# Nanobody replacements against a Pvc16 N-terminal domain-containing protein

The target was a Pvc16 N-terminal domain-containing protein from a Cytophagales bacterium.

Target sequence: MIYNALQAVVSQLNDFLKVNFQQTEDKAILGTILDEEGSVPEGNRNKVIMTVVNMDQETAAQWARTFVREERGGKKYELNNPLNFNVDILVSTLFTDYDESLKFLSEAIYFFQAKSVFTKEDTPKLPDNIQQLSFETIKLTYGEAHSLWTALGAKYMPSVLFKMRMLSFQNSERQEVYEVLYPVVVATPDHNMN

Starting nanobody, numbered sequentially along the chain: QVQLVESGGGLVQAGGSLRLSCAASGFTISNYDAWWYRQAPGKEREWVAAILSIIDGTWYADSVKGRFTISRDNAKNTVYLQMNSLKPEDTAVYYCNVRGLSSSPRVEDYWGQGTQVTVSA

Backbone model:
Amino acid sequence: MIYNALQAVVSQLNDFLKVNFQQTEDKAILGTILDEEGSVPEGNRNKVIMTVVNMDQETAAQWARTFVREERGGKKYELNNPLNFNVDILVSTLFTDYDESLKFLSEAIYFFQAKSVFTKEDTPKLPDNIQQLSFETIKLTYGEAHSLWTALGAKYMPSVLFKMRMLSFQNSERQEVYEVLYPVVVATPDHNMN
Amino acid sequence: QVQLVESGGGLVQAGGSLRLSCAASGFTISNYDAWWYRQAPGKEREWVAAILSIIDGTWYADSVKGRFTISRDNAKNTVYLQMNSLKPEDTAVYYCNVRGLSSSPRVEDYWGQGTQVTVSA
Repeated sequence: MIYNALQAVVSQLNDFLKVNFQQTEDKAILGTILDEEGSVPEGNRNKVIMTVVNMDQETAAQWARTFVREERGGKKYELNNPLNFNVDILVSTLFTDYDESLKFLSEAIYFFQAKSVFTKEDTPKLPDNIQQLSFETIKLTYGEAHSLWTALGAKYMPSVLFKMRMLSFQNSERQEVYEVLYPVVVATPDHNMN
Repeated sequence: QVQLVESGGGLVQAGGSLRLSCAASGFTISNYDAWWYRQAPGKEREWVAAILSIIDGTWYADSVKGRFTISRDNAKNTVYLQMNSLKPEDTAVYYCNVRGLSSSPRVEDYWGQGTQVTVSA
């Protein structure tokens, strides 16, 4: 589920990078920054590297268990309970030329600014049970960035961190069911949790 | 059934124009990134134009910029390549390609059969 969703996004990012840099090869990959030996894998060189660095299940989805029921012509329509995942994705650039690292990172940032929501209609490779993905930038303090890169075991490189929210439904009744998408109403954890 | 059918190729004199069509069936082409590629004899296949679903924009290879125009007619589920000011070096088989056809496990990125474009001096 998560792998296929991320590969769908990587495919579109690759199309965008290919046209903007007149490239013939895909430049974005999904992978770890370092291999098990602490070295940069050969396939990661001169690439935009998308790395999952955290993942949690949204508990607020239980609060949004309001079934949407709509009667039309005496028939009932309902949504199953949504299942939301939050995935933190680090987008790093590791090019031999530092200028190229900044150029590719800038285009990747622009891509997610221009397309922050991916739906089944515009992202056909999304798994069938995924209704949408949404991306927002996570701002890091210098200390948080230090902690992140220390945990990764890699030296700092040009990067941006996104939170990807994955909205999924499990349909149990398919006959006469209309797919109803609400804006994701997420009870965001309060930073002032006492 | 998923299909892409290219048409509109043929023989044209240098400086002339052709319009290629890529008619899609079995899916809504505007939801996908659509590409025109070409392959001249003995050369690798290269992209020449793209219309992306992502930003609703058009892009061109430097070799055709200003001469070729990609467009889409959603009502006809068709992508076009308008080729103007044609040169002998534009002679190739032109292919329509759609990336992101993955809603079915049996549907890969799809290529049409190609249409021959020949530009005479």

All structures here were computer models, and the effects on binding were predicted from those models rather than measured.

## CDR2, CDR1 and the CDR3 loop

The first mutant changed the binder's isoleucine 54 to valine, and predicted affinity increased. Valine kept isoleucine's contacts with the target's Gln12, Phe111 and Lys115, while neighbouring binder residue Ile55 gained a contact with Phe111. Being one carbon smaller, valine may have let CDR2 settle better against this partly aromatic surface. It became the baseline.

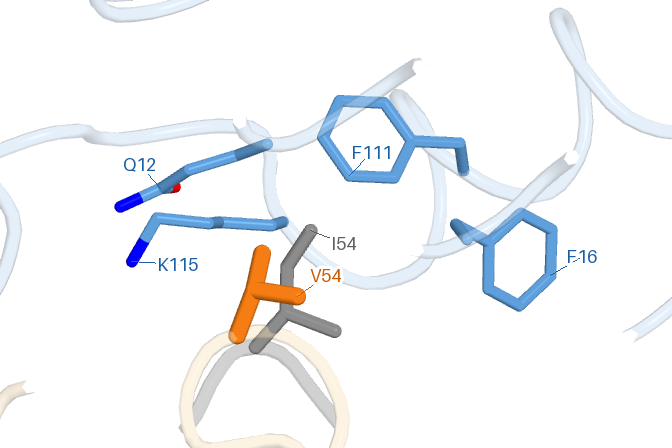
Isoleucine 54 to valine near target Gln12, Phe16, Phe111 and Lys115, with the old side chain gray, the new one orange and target residues blue. These views use one predicted model apiece and draw its polar contacts as dashes; only those that persist from model to model count as bonds in the text.

The next mutant combined asparagine 31 to aspartate and aspartate 33 to asparagine in CDR1 with serine 103 to glutamine in CDR3. The modelled interaction got stronger. Binder Asp33 had sat against the target's Asp15, putting like charges together, whereas neutral Asn33 hydrogen-bonded to both Asp15 and target Gln12. Positions 31 and 103 only grazed the target before and after. Trading repulsion for hydrogen bonds was the likeliest explanation, although that replacement was never tested alone. All three were carried forward.

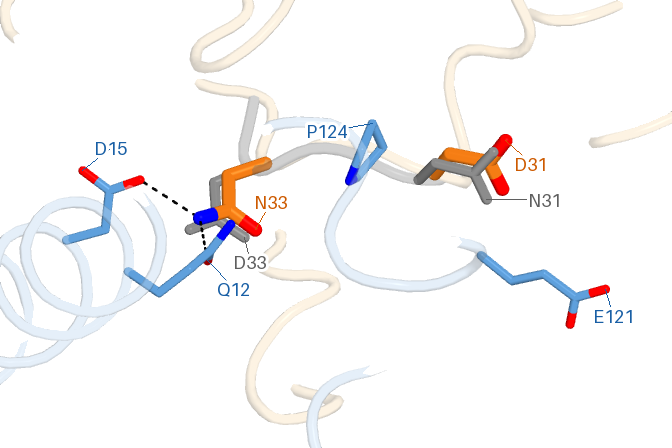
Aspartate 33 to asparagine and asparagine 31 to aspartate, with target Gln12, Asp15, Glu121 and Pro124.

Changing leucine 52 to isoleucine and valine 54 to leucine in CDR2, along with proline 105 to glycine in CDR3, made predicted binding weaker. Ile52 added the target's Val19 to an existing contact with Asp15, and Leu54 extended to target Phe118. Gly105 gave up proline's contacts with target Tyr3 and Gln7. Elsewhere, binder Tyr32 moved from the target's Pro124 to Lys125, and binder Arg99 stopped resting against Asp15. The added CDR2 contacts did not translate into a better design, and the baseline stayed.

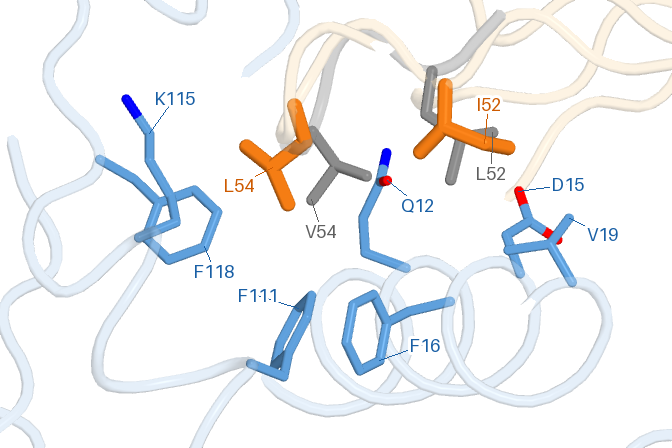
Valine 54 to leucine and leucine 52 to isoleucine, with target Gln12, Asp15, Phe16, Val19, Phe111, Lys115 and Phe118.

With proline 105 to glycine alone, the nanobody was predicted to bind more tightly. Glycine again left the target's Tyr3 and Gln7 and only brushed Asn4. Binder Tyr32 traded its contact with target Pro124 for packing and a hydrogen bond with Lys125, and binder Asp31 took over at Pro124. The backbone hydrogen bonds from framework Tyr60 and Asp62 to target Gln22 were lost.

Proline restricts the backbone and glycine frees it, so a more flexible CDR3 may have allowed a better overall seating. The result also pointed to one or both CDR2 replacements as the problem in the previous mutant. Gly105 joined the baseline.

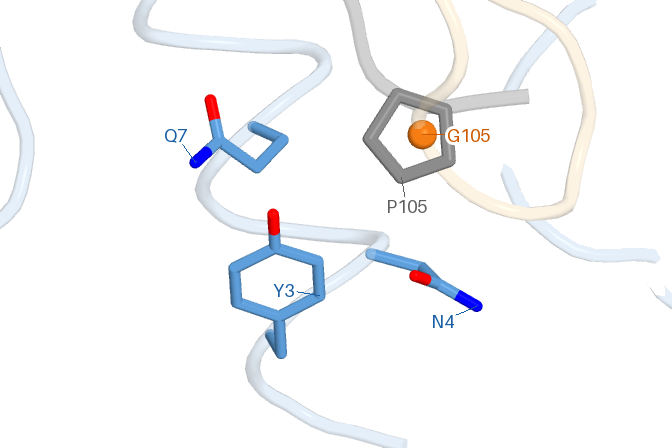
Proline 105 to glycine, with target Tyr3, Asn4 and Gln7.

## CDR3 along the target's N-terminal helix

Serine 104 to glutamine left predicted affinity essentially unchanged. Both side chains merely skimmed the target's Asn4, so the extra length found little use. Binder Gln103 gained a hydrogen bond to the backbone of target Leu126, without evident benefit. Serine was retained.

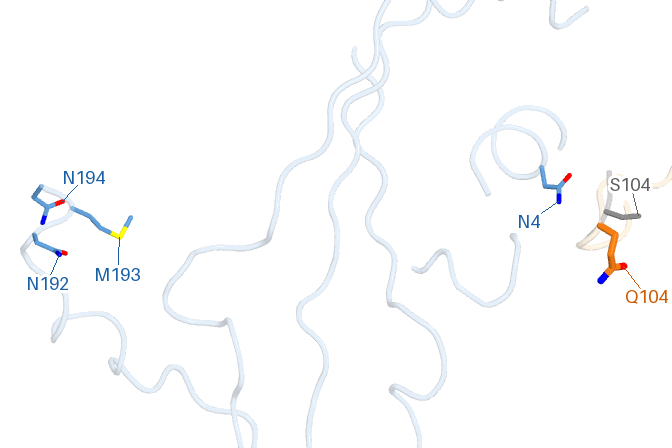
Serine 104 to glutamine, with target Asn4, Asn192, Met193 and Asn194.

Predicted binding was stronger after leucine 101 was changed to isoleucine. Leucine had lain against Gln7 and Ser11 of the target helix, and isoleucine covered Ala8 as well. Isoleucine branches closer to the backbone, which probably suited the shallow surface around that small alanine. The bond from binder Gln103 to target Leu126 appeared here too, but it had brought no gain in the preceding mutant, so packing was the better explanation. Ile101 was kept.

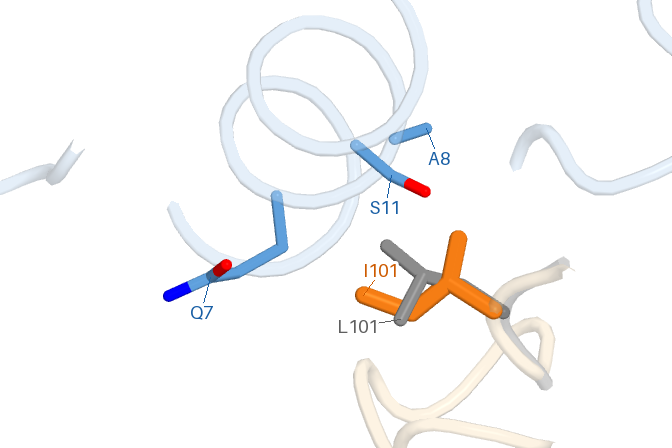
Leucine 101 to isoleucine, with target Gln7, Ala8 and Ser11.

Four CDR3 replacements came together next: arginine 99 to leucine, isoleucine 101 to valine, glycine 105 to alanine and glutamate 108 to aspartate. The modelled interaction got much weaker, and the complex could not be placed reliably enough to read new contacts. In the baseline, binder Arg99 had formed a salt bridge with target Asp26, and binder Glu108 another with target Lys125. Leucine could not supply the first, and the shorter aspartate may have fallen short of the second. Valine also trimmed the side chain lying on the helix, while alanine reduced backbone freedom. The blame could not be divided, and none was kept.

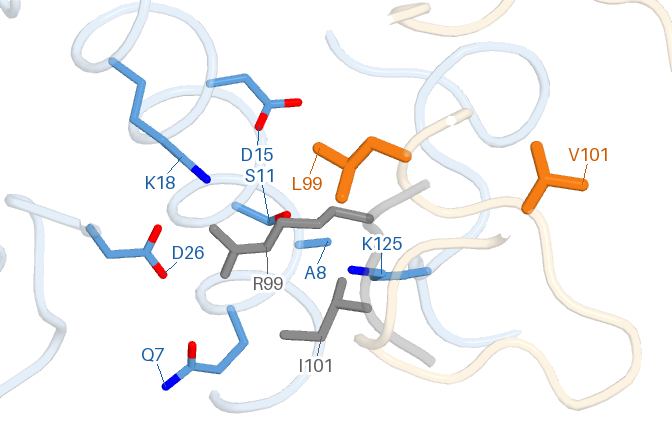
Arginine 99 to leucine and isoleucine 101 to valine, with target Gln7, Ala8, Ser11, Asp15, Lys18, Asp26 and Lys125.

For serine 104 to threonine, predicted binding was about the same. Serine had lightly touched the target's Tyr3 and Asn4, and threonine brushed only Asn4. At this edge of the interface an added methyl group seemed to matter little, and the baseline stood.

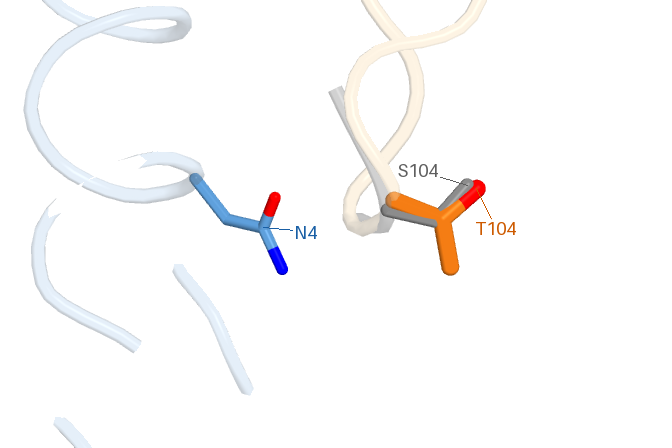
Serine 104 to threonine beside target Asn4.

## Around the target's Asp26 and Val19

Arginine 99 to glycine decreased predicted affinity. Arginine had paired with the target's Asp26 despite lying near the positive Lys18, whereas glycine made no lasting contact. The nanobody shifted, and its Tyr32 lost the hydrogen bond and packing with target Lys125, returning to Pro124. Binder Val54 exchanged target Phe118 for Lys115, and binder Tyr60 regained its backbone bond to Gln22. The salt bridge apparently helped hold the pose and outweighed the nearby repulsion, so Arg99 stayed.

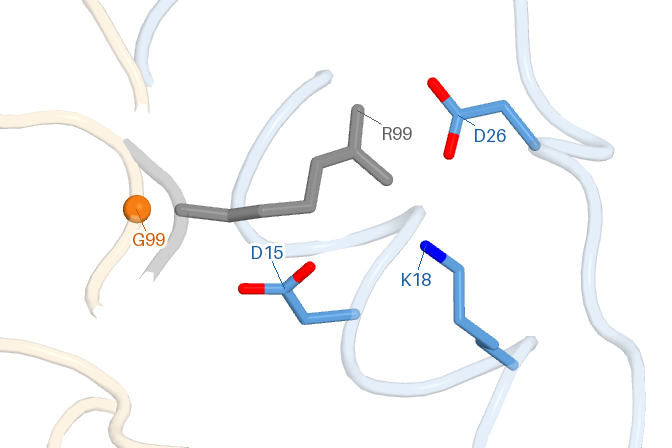
Arginine 99 to glycine, with target Asp15, Lys18 and Asp26.

When alanine 50 in CDR2 was changed to leucine, the nanobody was predicted to bind far more weakly. No dependable model of the complex emerged. Alanine had only just reached the target's Val19, which binder Trp35, Trp47 and Trp59 already surrounded in the starting design. There was probably no room for leucine, so a light contact need not have meant an empty pocket. Alanine remained.

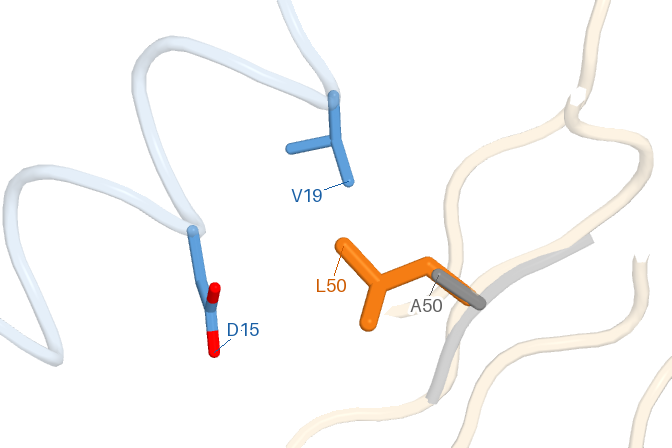
Alanine 50 to leucine, laid onto the earlier design's pose, with target Asp15 and Val19.

## The target's phenylalanine patch and Lys125 loop

Another mutant spanned all three CDRs, with alanine 34 to serine, serine 53 to isoleucine, isoleucine 55 to phenylalanine and glutamine 103 to tyrosine. Predicted affinity increased. Position 34 made no consistent contact in either form. Ile53 reached the target's Pro124, which serine had not. Phe55 kept isoleucine's contacts with target Phe16, Phe111 and Lys115 and added Ala114, while binder Val54 moved from Phe118 onto Phe16 and Phe111.

Tyr103 preserved the backbone hydrogen bond to target Asn4 and the packing against Lys125, but lost glutamine's hydrogen bonds to Leu126 and Asp128. Binder Ile101 gained a backbone bond to Lys125. Binder Tyr32 stopped packing against that lysine, and Asn33 lost its bond to target Gln12. Better nonpolar coverage plausibly outweighed the lost hydrogen bonds, though no single replacement could be credited. All four entered the baseline.

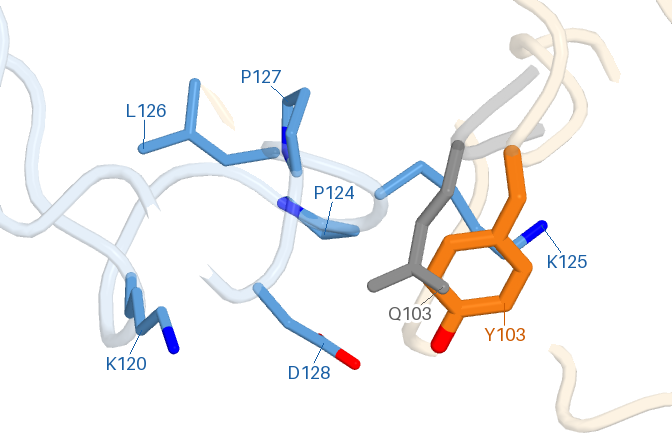
Glutamine 103 to tyrosine, with target Lys120, Pro124, Lys125, Leu126, Pro127 and Asp128.

Combining isoleucine 53 to serine, valine 54 to isoleucine, isoleucine 101 to leucine and tyrosine 103 to serine made the modelled interaction weaker. Ser53 let go of the target's Pro124, and Ser103 no longer lay against Lys125. Ile54 touched target Gln12 and Lys115 in place of Phe16, while Leu101 matched isoleucine's contacts. In CDR1, Asp31 lost target Pro124, Tyr32 lost its hydrogen bond to Lys125, and Asn33 lost its packing against Asp15. A looser hold on the Pro124–Lys125 loop may have contributed, alongside the reversal of two individually favourable replacements. The baseline was unchanged.

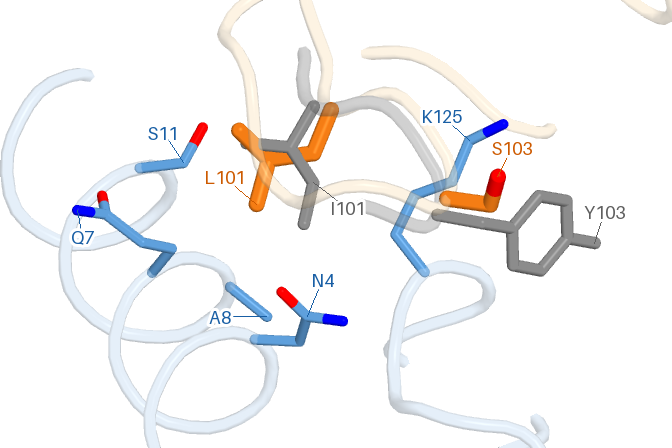
Isoleucine 101 to leucine and tyrosine 103 to serine, with target Asn4, Gln7, Ala8, Ser11 and Lys125.

Tyrosine 103 to tryptophan made no appreciable difference to predicted affinity. Either ring lay against the target's Lys125, and the backbone bond to Asn4 persisted. Tyrosine seemed large enough to cover the lysine already, and it was retained.

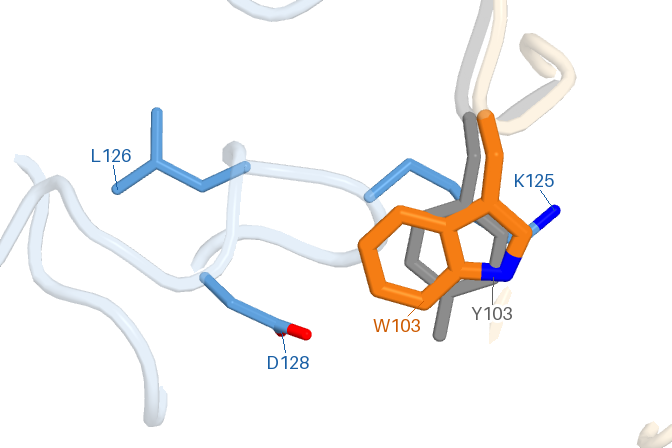
Tyrosine 103 to tryptophan, with target Lys125, Leu126 and Asp128.

## Binder positions 59 and 104

With tryptophan 59 changed to tyrosine in CDR2, the nanobody was predicted to bind about as tightly. The smaller ring kept the target's Val19 but lost Phe16. That contact may have been dispensable because binder Val54 and Phe55 also covered Phe16. Trp59 stayed.

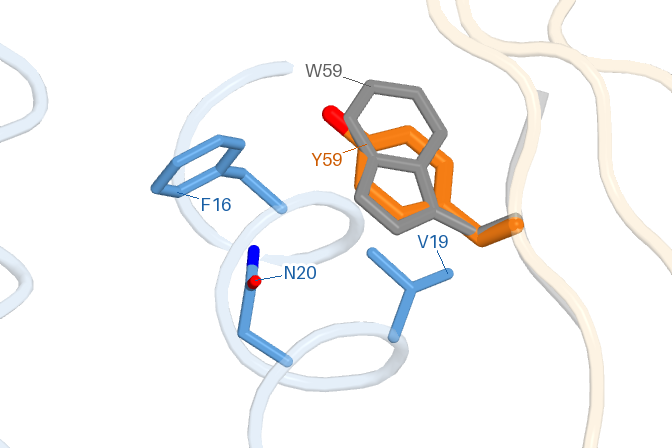
Tryptophan 59 to tyrosine, with target Phe16, Val19 and Asn20.

Changing serine 104 to asparagine left the modelled interaction much as it was. Like serine, asparagine made only glancing contact with the target's Tyr3 and Asn4, consistent with a peripheral position that tolerated different polar side chains. The replacement was not adopted.

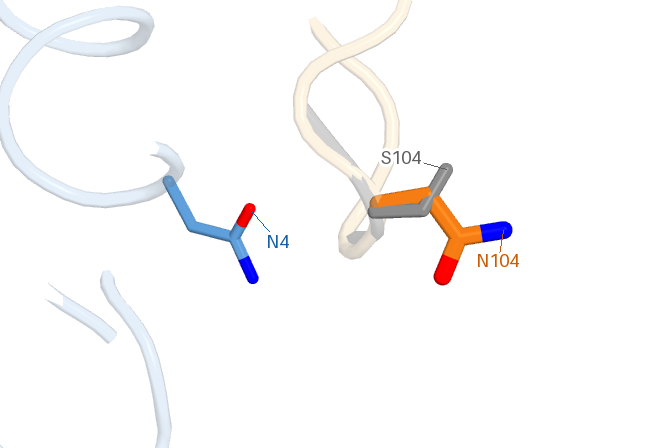
Serine 104 to asparagine beside target Asn4.

## The whole interface

The best design was the mutant that introduced Ser34, Ile53, Phe55 and Tyr103 on top of Asp31, Asn33, Val54, Ile101 and Gly105. Its predicted binding was far stronger than that of the starting nanobody, and its interface was modelled with confidence.

Final sequence: QVQLVESGGGLVQAGGSLRLSCAASGFTISDYNSWWYRQAPGKEREWVAAILIVFDGTWYADSVKGRFTISRDNAKNTVYLQMNSLKPEDTAVYYCNVRGISYSGRVEDYWGQGTQVTVSA

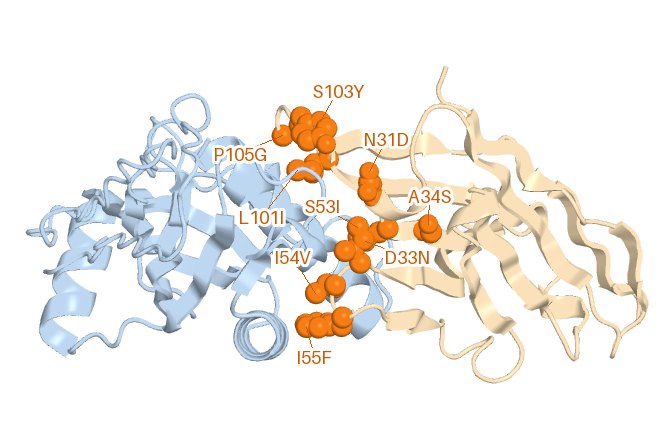
The final complex, with the target pale blue, the binder pale orange and side chains that differ from the start as orange spheres.

Overall, the predictions favoured nonpolar coverage of the target's helices, flanked by salt bridges. Binder Trp35, Trp47, Leu52 and an aromatic residue at 59 enclosed target Val19, with a small alanine at 50. Valine suited position 54, beside Phe55 on the target's Phe16 and Phe111, and isoleucine suited 101, against Gln7, Ala8 and Ser11. Arg99 paired with target Asp26, and neutral Asn33 bonded to Asp15. The target's Pro124 was held by binder Asp31 and Ile53, and its Lys125 by Tyr32, Ile101, Glu108 and an aromatic ring at 103. Support for the choices at 31, 33, 53, 55 and 108 came only from contacts and combined mutants.

The predictions argued against added bulk at 50, loss of the arginine at 99 and proline rather than glycine at 105. Less directly, they disfavoured a negative charge facing target Asp15 and side chains larger than valine at 54. Polar swaps at 104 and a bigger ring at 103 offered no predicted gain.